The binder covers a largely helical face of an acyl carrier protein from the Terrabacteria group, a surface where hydrophobic side chains lie among polar and charged ones. It is a 93-residue minibinder that meets this face mainly with its first two helices.

Target sequence: MEESEIIVFIKNEIALMLECKPGDIDEDANFLKLGLTSVQALKVINRMRKALNVNISPVALFEYKTISEFAEYLSNSEQEDEDDE

Starting binder sequence: SPEEEKEMSLADIEGVLRAIRRRLRQIAAAQAAGPGSPINPPAQRRMNRDDLEYWRKFLRSLLVWLQRQRPSPRIDRIMRTIRELLRIIARLL

Every binding outcome here is deduced from computed structures, with no measurement behind it. Each variant is made from, and compared with, the working design, meaning the best so far. All changes are in the binder.

Q: How does R23K, which exchanges one positive side chain for another in helix 1, affect the starting design?

A: Predicted affinity stays about the same. The arginine only grazes target E63, and the lysine makes no lasting contact with the target, so there seems to be little to lose here. The start remains the working design.

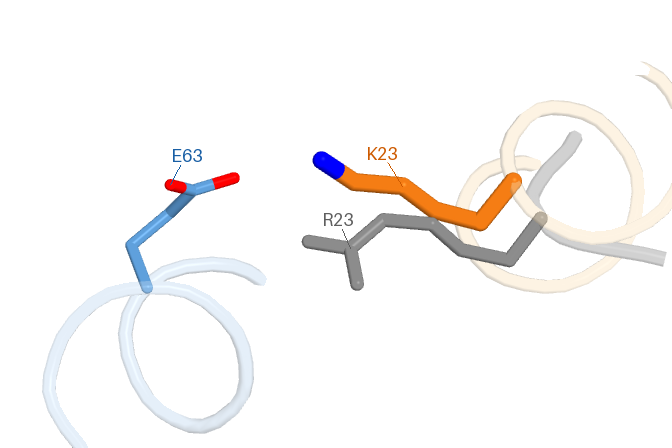
R23K is shown near target E63, with the old side chain in gray, the new one in orange and the target residue in blue. Throughout, dashed lines are the polar contacts of just the one model drawn; the description keeps to bonds found in a majority of the models.

Q: What follows from pairing E5L, in the N-terminal loop, with K57D in helix 2?

A: The variant is predicted to bind about as tightly as before, and it is set aside. Neither original residue has a stable partner on the target. L5 now brushes target K43, D57 brushes target L32, and binder F58 gains packing against target L61, but these additions bring no clear benefit.

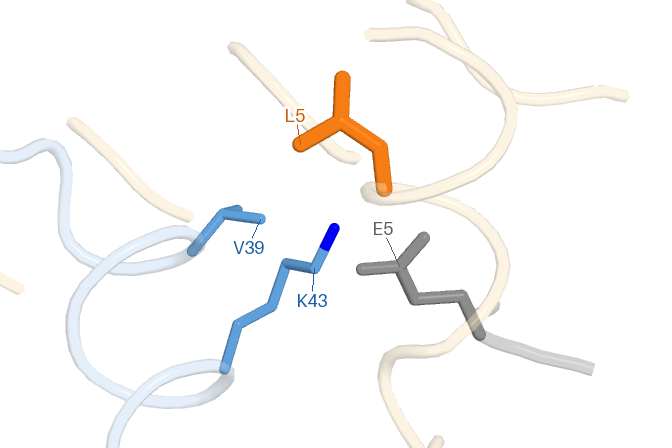
E5L is shown with target V39 and K43, with the old binder superimposed on the new pose.

Q: Helix 2 loses one tyrosine and gains another through Y54Q and L62Y. What is the result?

A: These changes are expected to reduce affinity and are dropped. Binder Y54 originally rests against target L32 and F62, while L62 skims target S38 and L42. The variant cannot be placed reliably on the target, so its contacts are unknown. Polar glutamine may be a poor substitute for a ring against hydrophobic neighbours, though the added bulk at 62 could also matter.

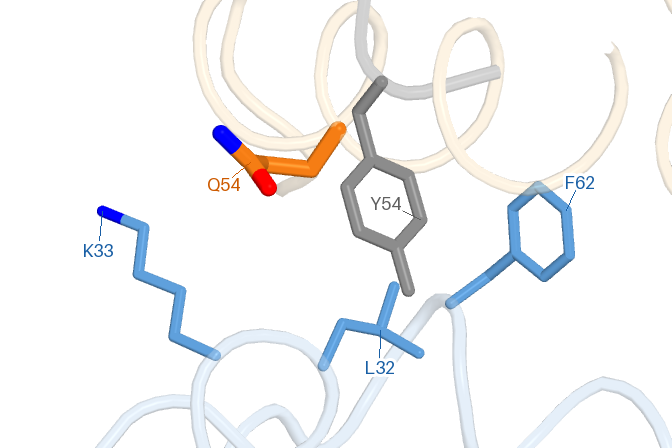
Y54Q is shown with target L32, K33 and F62.

Q: How does the design fare with D12Y in helix 1 and W65L in helix 2?

A: It is predicted to bind more weakly, so neither change is kept. Binder D12 forms a salt bridge with target R49 and lies against P58, while binder W65 covers target V39. Tyrosine cannot supply the negative charge, and leucine offers less surface than tryptophan. Either loss might be responsible, but the variant's placement is too uncertain to tell.

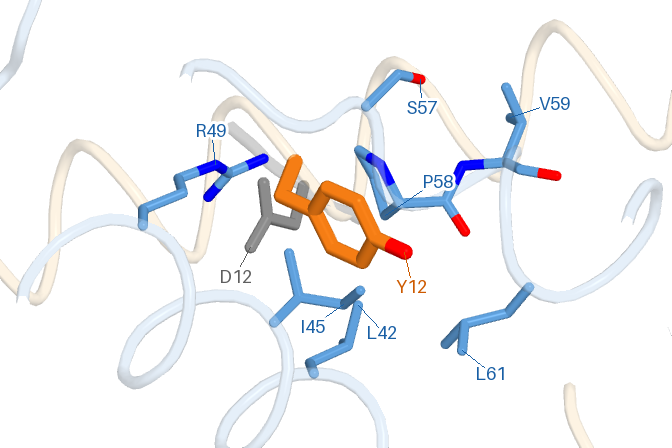
D12Y is shown near target R49 and P58, with the variant overlaid on the earlier design's pose.

Q: What happens when A19W enlarges a helix 1 side chain and F58T shrinks one in helix 2?

A: Weaker binding is predicted, and the working design stands. Before the changes, binder A19 touches target V59, and binder F58 sits against target S38 and F62. No dependable binding arrangement emerges afterward. A short, polar threonine probably cannot fill the space of the phenyl ring, although its effect cannot be separated from that of the tryptophan.

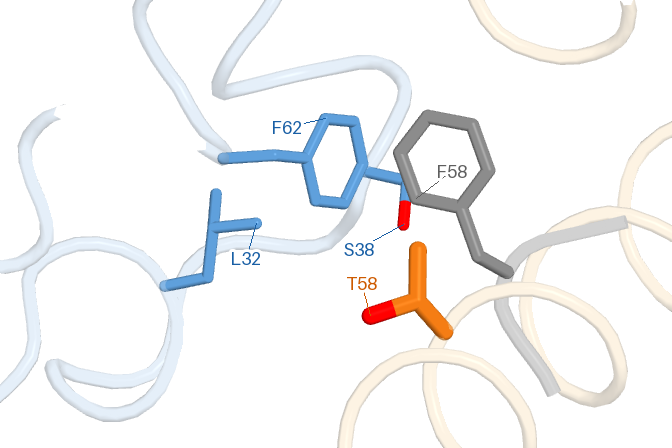
F58T is shown with target L32, S38 and F62.

Q: E4Y and I13Y put tyrosines into the N-terminal loop and helix 1. How does this variant compare?

A: The pair is expected to lower affinity and is not retained. Binder E4 has no regular target partner, whereas I13 leans on target L42. A larger ring with a polar tip may fit that hydrophobic contact less well, but without a trustworthy model of the new complex this remains a guess.

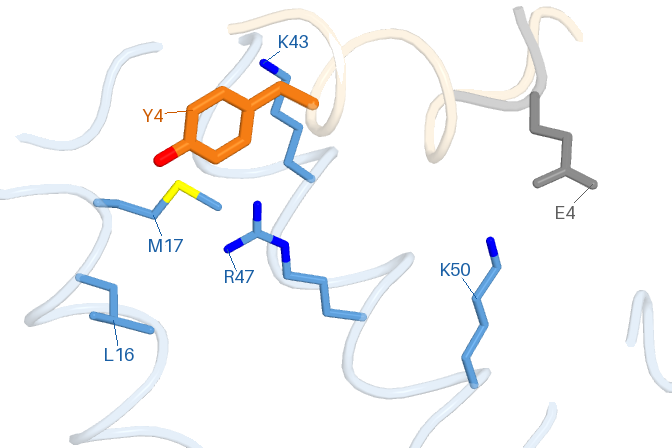
E4Y is shown near target K43, R47 and K50, with the variant overlaid on the earlier design's pose.

Q: What does A19Y, in helix 1, do on its own?

A: The variant is predicted to bind far more tightly and becomes the working design. Alanine reaches only target V59. Tyrosine keeps that contact, adds packing against target F62 and forms a hydrogen bond with target E63. Its ring and hydroxyl appear well suited to a spot where hydrophobic surface meets an acidic residue. The earlier tryptophan came with F58T, so that variant does not show whether another ring could serve.

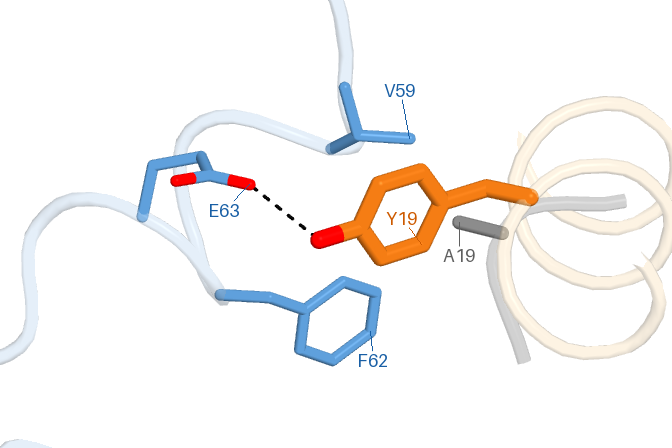
A19Y is shown with target V59, F62 and E63.

Q: F58L and L62F move a phenylalanine one turn along helix 2. What is the effect?

A: The swap is expected to reduce affinity, and it is discarded. Binder F58 nestles among target S38, L42, L61 and F62. Leucine retains the backbone hydrogen bond to S38 but packs only against target F62. The new ring at binder position 62 adds target V39 and L42 to its contact with S38, which apparently does not make up for the loss at 58.

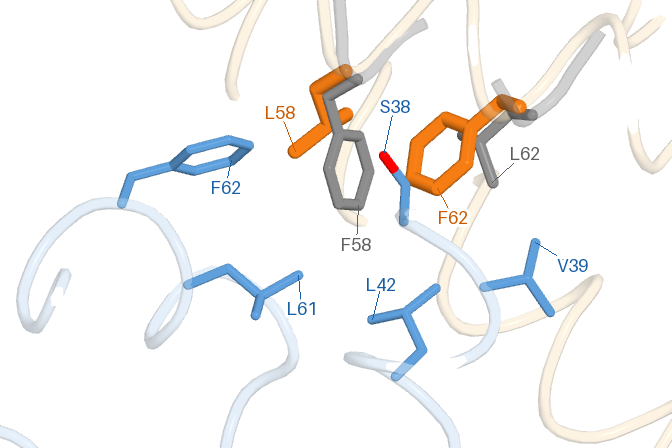
F58L and L62F are shown with target S38, V39, L42, L61 and F62.

Q: How do F58H and W65I, both in helix 2, affect the working design?

A: Much weaker binding is predicted, so both are left behind. They replace the ring that lies against target S38, L42, L61 and F62 and the tryptophan over target V39, and the variant finds no convincing position on the target. Histidine is more polar than phenylalanine and isoleucine is smaller than tryptophan, so two hydrophobic contacts may suffer at once.

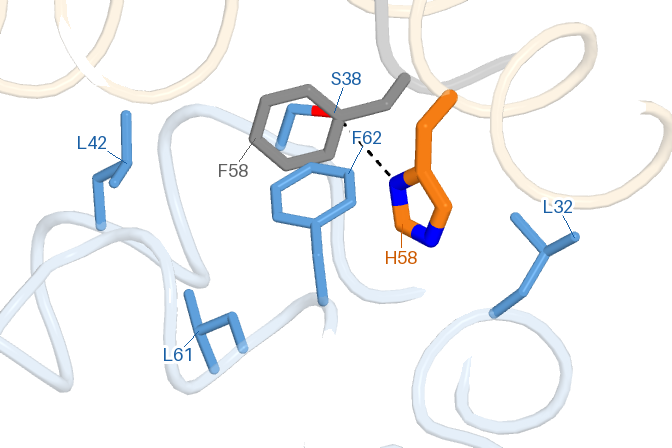
F58H is shown with target L32, S38, L42, L61 and F62.

Q: What comes of combining D51K with L62P in helix 2?

A: This variant is predicted to bind more weakly and is passed over. Binder D51 makes a salt bridge with target K65, which disappears when the charge is reversed. Proline still touches target S38, as leucine does, but it lacks the backbone NH that helps hold a helix together. The lost charge pair and helix strain are both plausible causes.

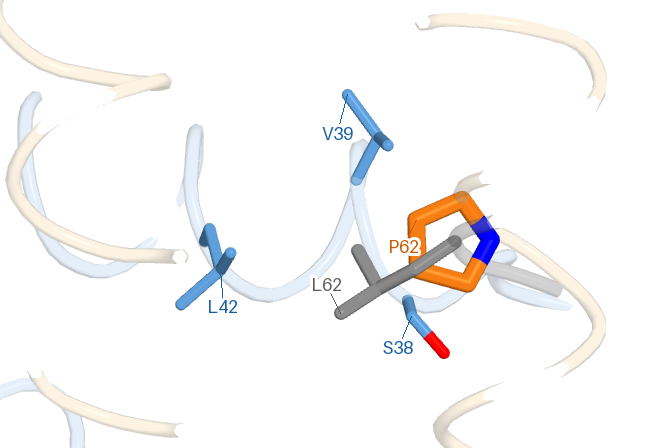
L62P is shown with target S38, V39 and L42.

Q: Helix 2 takes on a positive charge through M47K and gives up a large ring through W55M. How does it fare?

A: Together the changes are expected to enhance affinity, and both enter the working design. M55 lies against target F62, as the tryptophan did. Binder Y54 gains a hydrogen bond to the backbone of target L61, while binder M8 loses its packing against target N46. Position 47, previously without a steady contact, now puts a positive charge near target K65, which would normally be unfavorable. Flexible methionine at 55 may let the helix settle better, but neither change is tested alone.

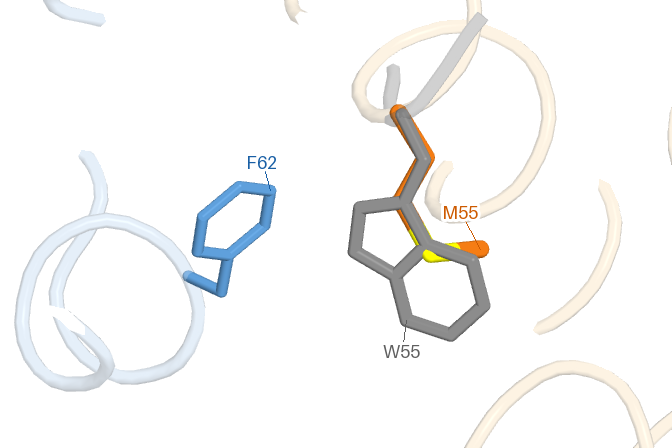
W55M is shown with target F62.

Q: What is the outcome of M8V in the N-terminal loop together with G15T in helix 1?

A: Tighter binding is predicted, and both changes are carried forward. Where M8 only skims target N46 and R49, V8 packs against hydrophobic target V39 and L42. G15 hardly reaches target V59, whereas T15 rests on target P58. Binder E7 also gains a backbone hydrogen bond to target N46. Both small, branched side chains seem to improve the fit, though their shares are unknown.

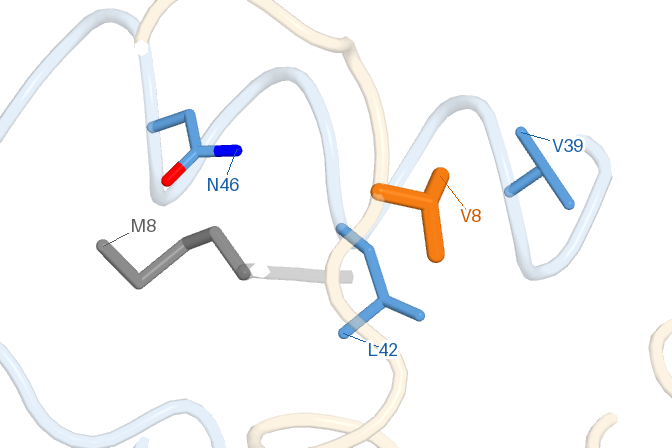
M8V is shown with target V39, L42 and N46, with the old binder superimposed on the new pose.

Q: How does the design respond to E5P in the loop and M55F in helix 2?

A: It is predicted to bind far more weakly, and the variant is dropped. P5 meets target K43 where glutamate had no stable contact, and F55 touches target F62 just as methionine does. Elsewhere, binder K57 and F58 both lose their packing against target L32. A rigid ring might shift helix 2, or proline might redirect the loop, but the contacts do not fully explain so large a decline.

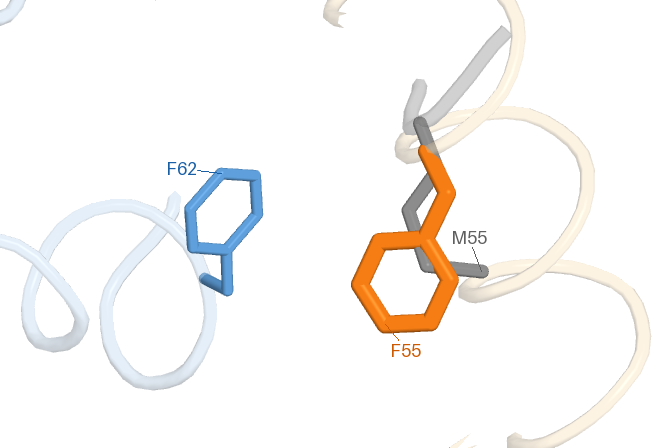
M55F is shown with target F62.

Q: What does trimming a loop lysine with K6A do?

A: Affinity is expected to be essentially unchanged, so K6 stays. The lysine has no persistent contact, and alanine comes only into glancing contact with target K43. This side chain appears to contribute little to the interface.

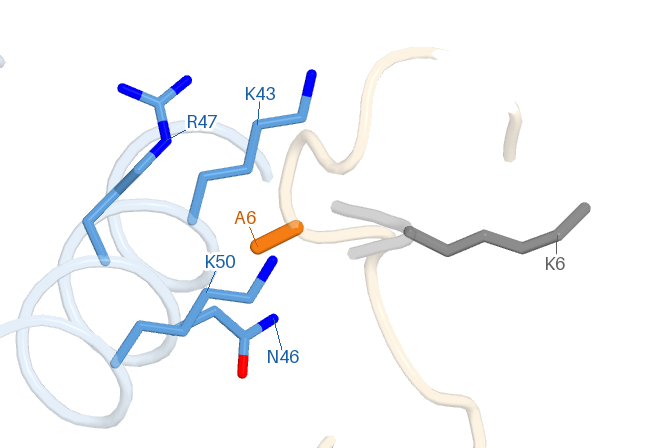
K6A is shown with target K43, N46, R47 and K50, with the old binder superimposed on the new pose.

Q: F58H and L62Y place two polar aromatic side chains on helix 2. What results?

A: The combination is expected to reduce affinity and is not adopted. H58 keeps contact with target L32, S38 and F62 and hydrogen bonds to S38, but loses the phenylalanine's packing against target L42 and L61. Y62 reaches target L42 as well as S38. Binder S61 gains packing against target S38, while binder Y19 loses it against target E63. Thinner hydrophobic coverage from position 58 would fit this and the other replacements there.

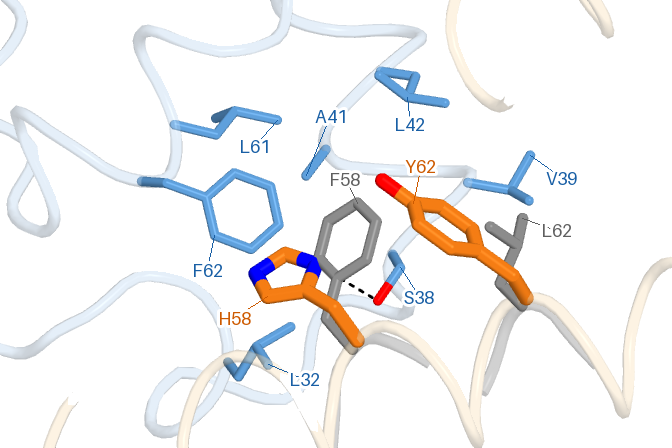
F58H and L62Y are shown with target residues including L32, S38, L42, L61 and F62.

Q: What happens when K47A and K57E make helix 2 more negative?

A: Predicted binding is about level, and the working design is retained. A47 removes the like charge near target K65. However, K57 packs against target L32, whereas E57 only grazes L32 and S38, and binder Y19 loses its packing against target E63. Relief of repulsion may offset the lost packing, or all these effects may be small.

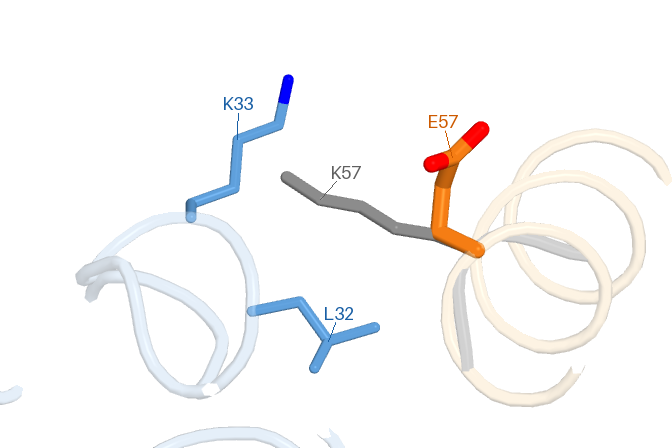
K57E is shown with target L32 and K33.

Q: How does Y19M, which puts a flexible hydrophobic side chain in helix 1, compare?

A: The variant is predicted to bind more weakly, so tyrosine stays. Methionine preserves the contacts with target V59 and F62 but not the one with E63, and binder E7 loses its backbone hydrogen bond to target N46. Together with the alanine comparison, this suggests that position 19 benefits from spanning both the hydrophobic patch and its acidic edge.

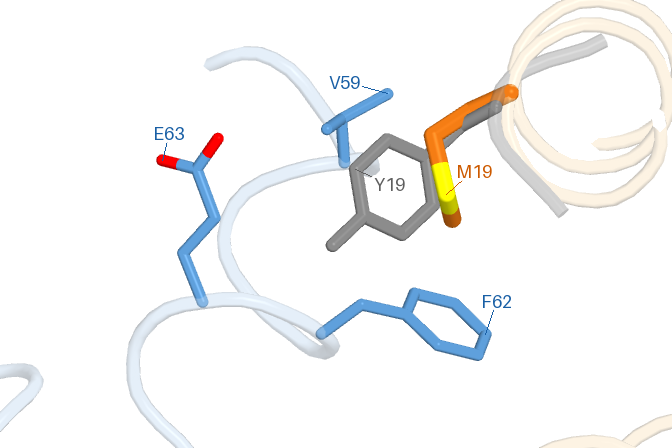
Y19M is shown with target V59, F62 and E63.

The best design overall carries M8V, G15T, A19Y, M47K and W55M. It is predicted to bind far more tightly than the start, and its interface is modelled with confidence.

Final binder sequence: SPEEEKEVSLADIETVLRYIRRRLRQIAAAQAAGPGSPINPPAQRRKNRDDLEYMRKFLRSLLVWLQRQRPSPRIDRIMRTIRELLRIIARLL

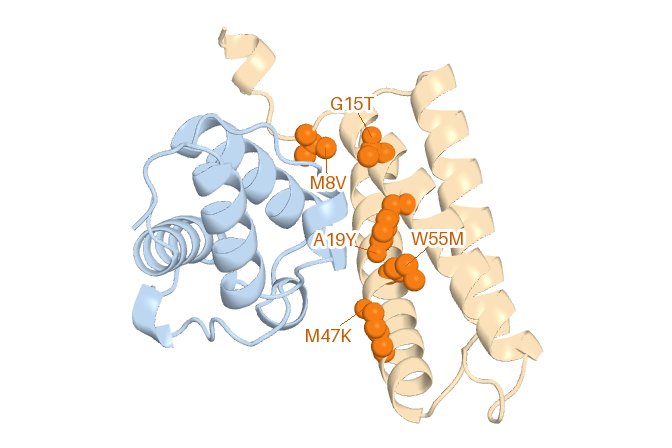
The whole final complex shows the target in pale blue and the binder in pale orange, with side chains that differ from the start as orange spheres.

The predictions favor a binder that surrounds target F62 and its hydrophobic neighbours with aromatic and aliphatic side chains. The clearest preference is tyrosine at binder position 19, reaching across target V59, F62 and E63. On helix 2, the favored designs keep Y54 and F58 against target L32, L61 and F62, with flexible methionine at 55 and W65 over target V39. Compact V8 and T15 extend the packing over target V39, L42 and P58. Around this core, binder D12 and D51 pair with target R49 and K65, and binder S61 hydrogen bonds to target S38.

The predictions argue against smaller or more polar residues at binder positions 54 and 58, a smaller residue at 65, loss of either aspartate, proline within helix 2, and phenylalanine at 55 combined with proline at 5. These cautions all rest on paired changes, so they are less certain than the preference at 19. Binder positions 6 and 23 appear tolerant of the changes tried.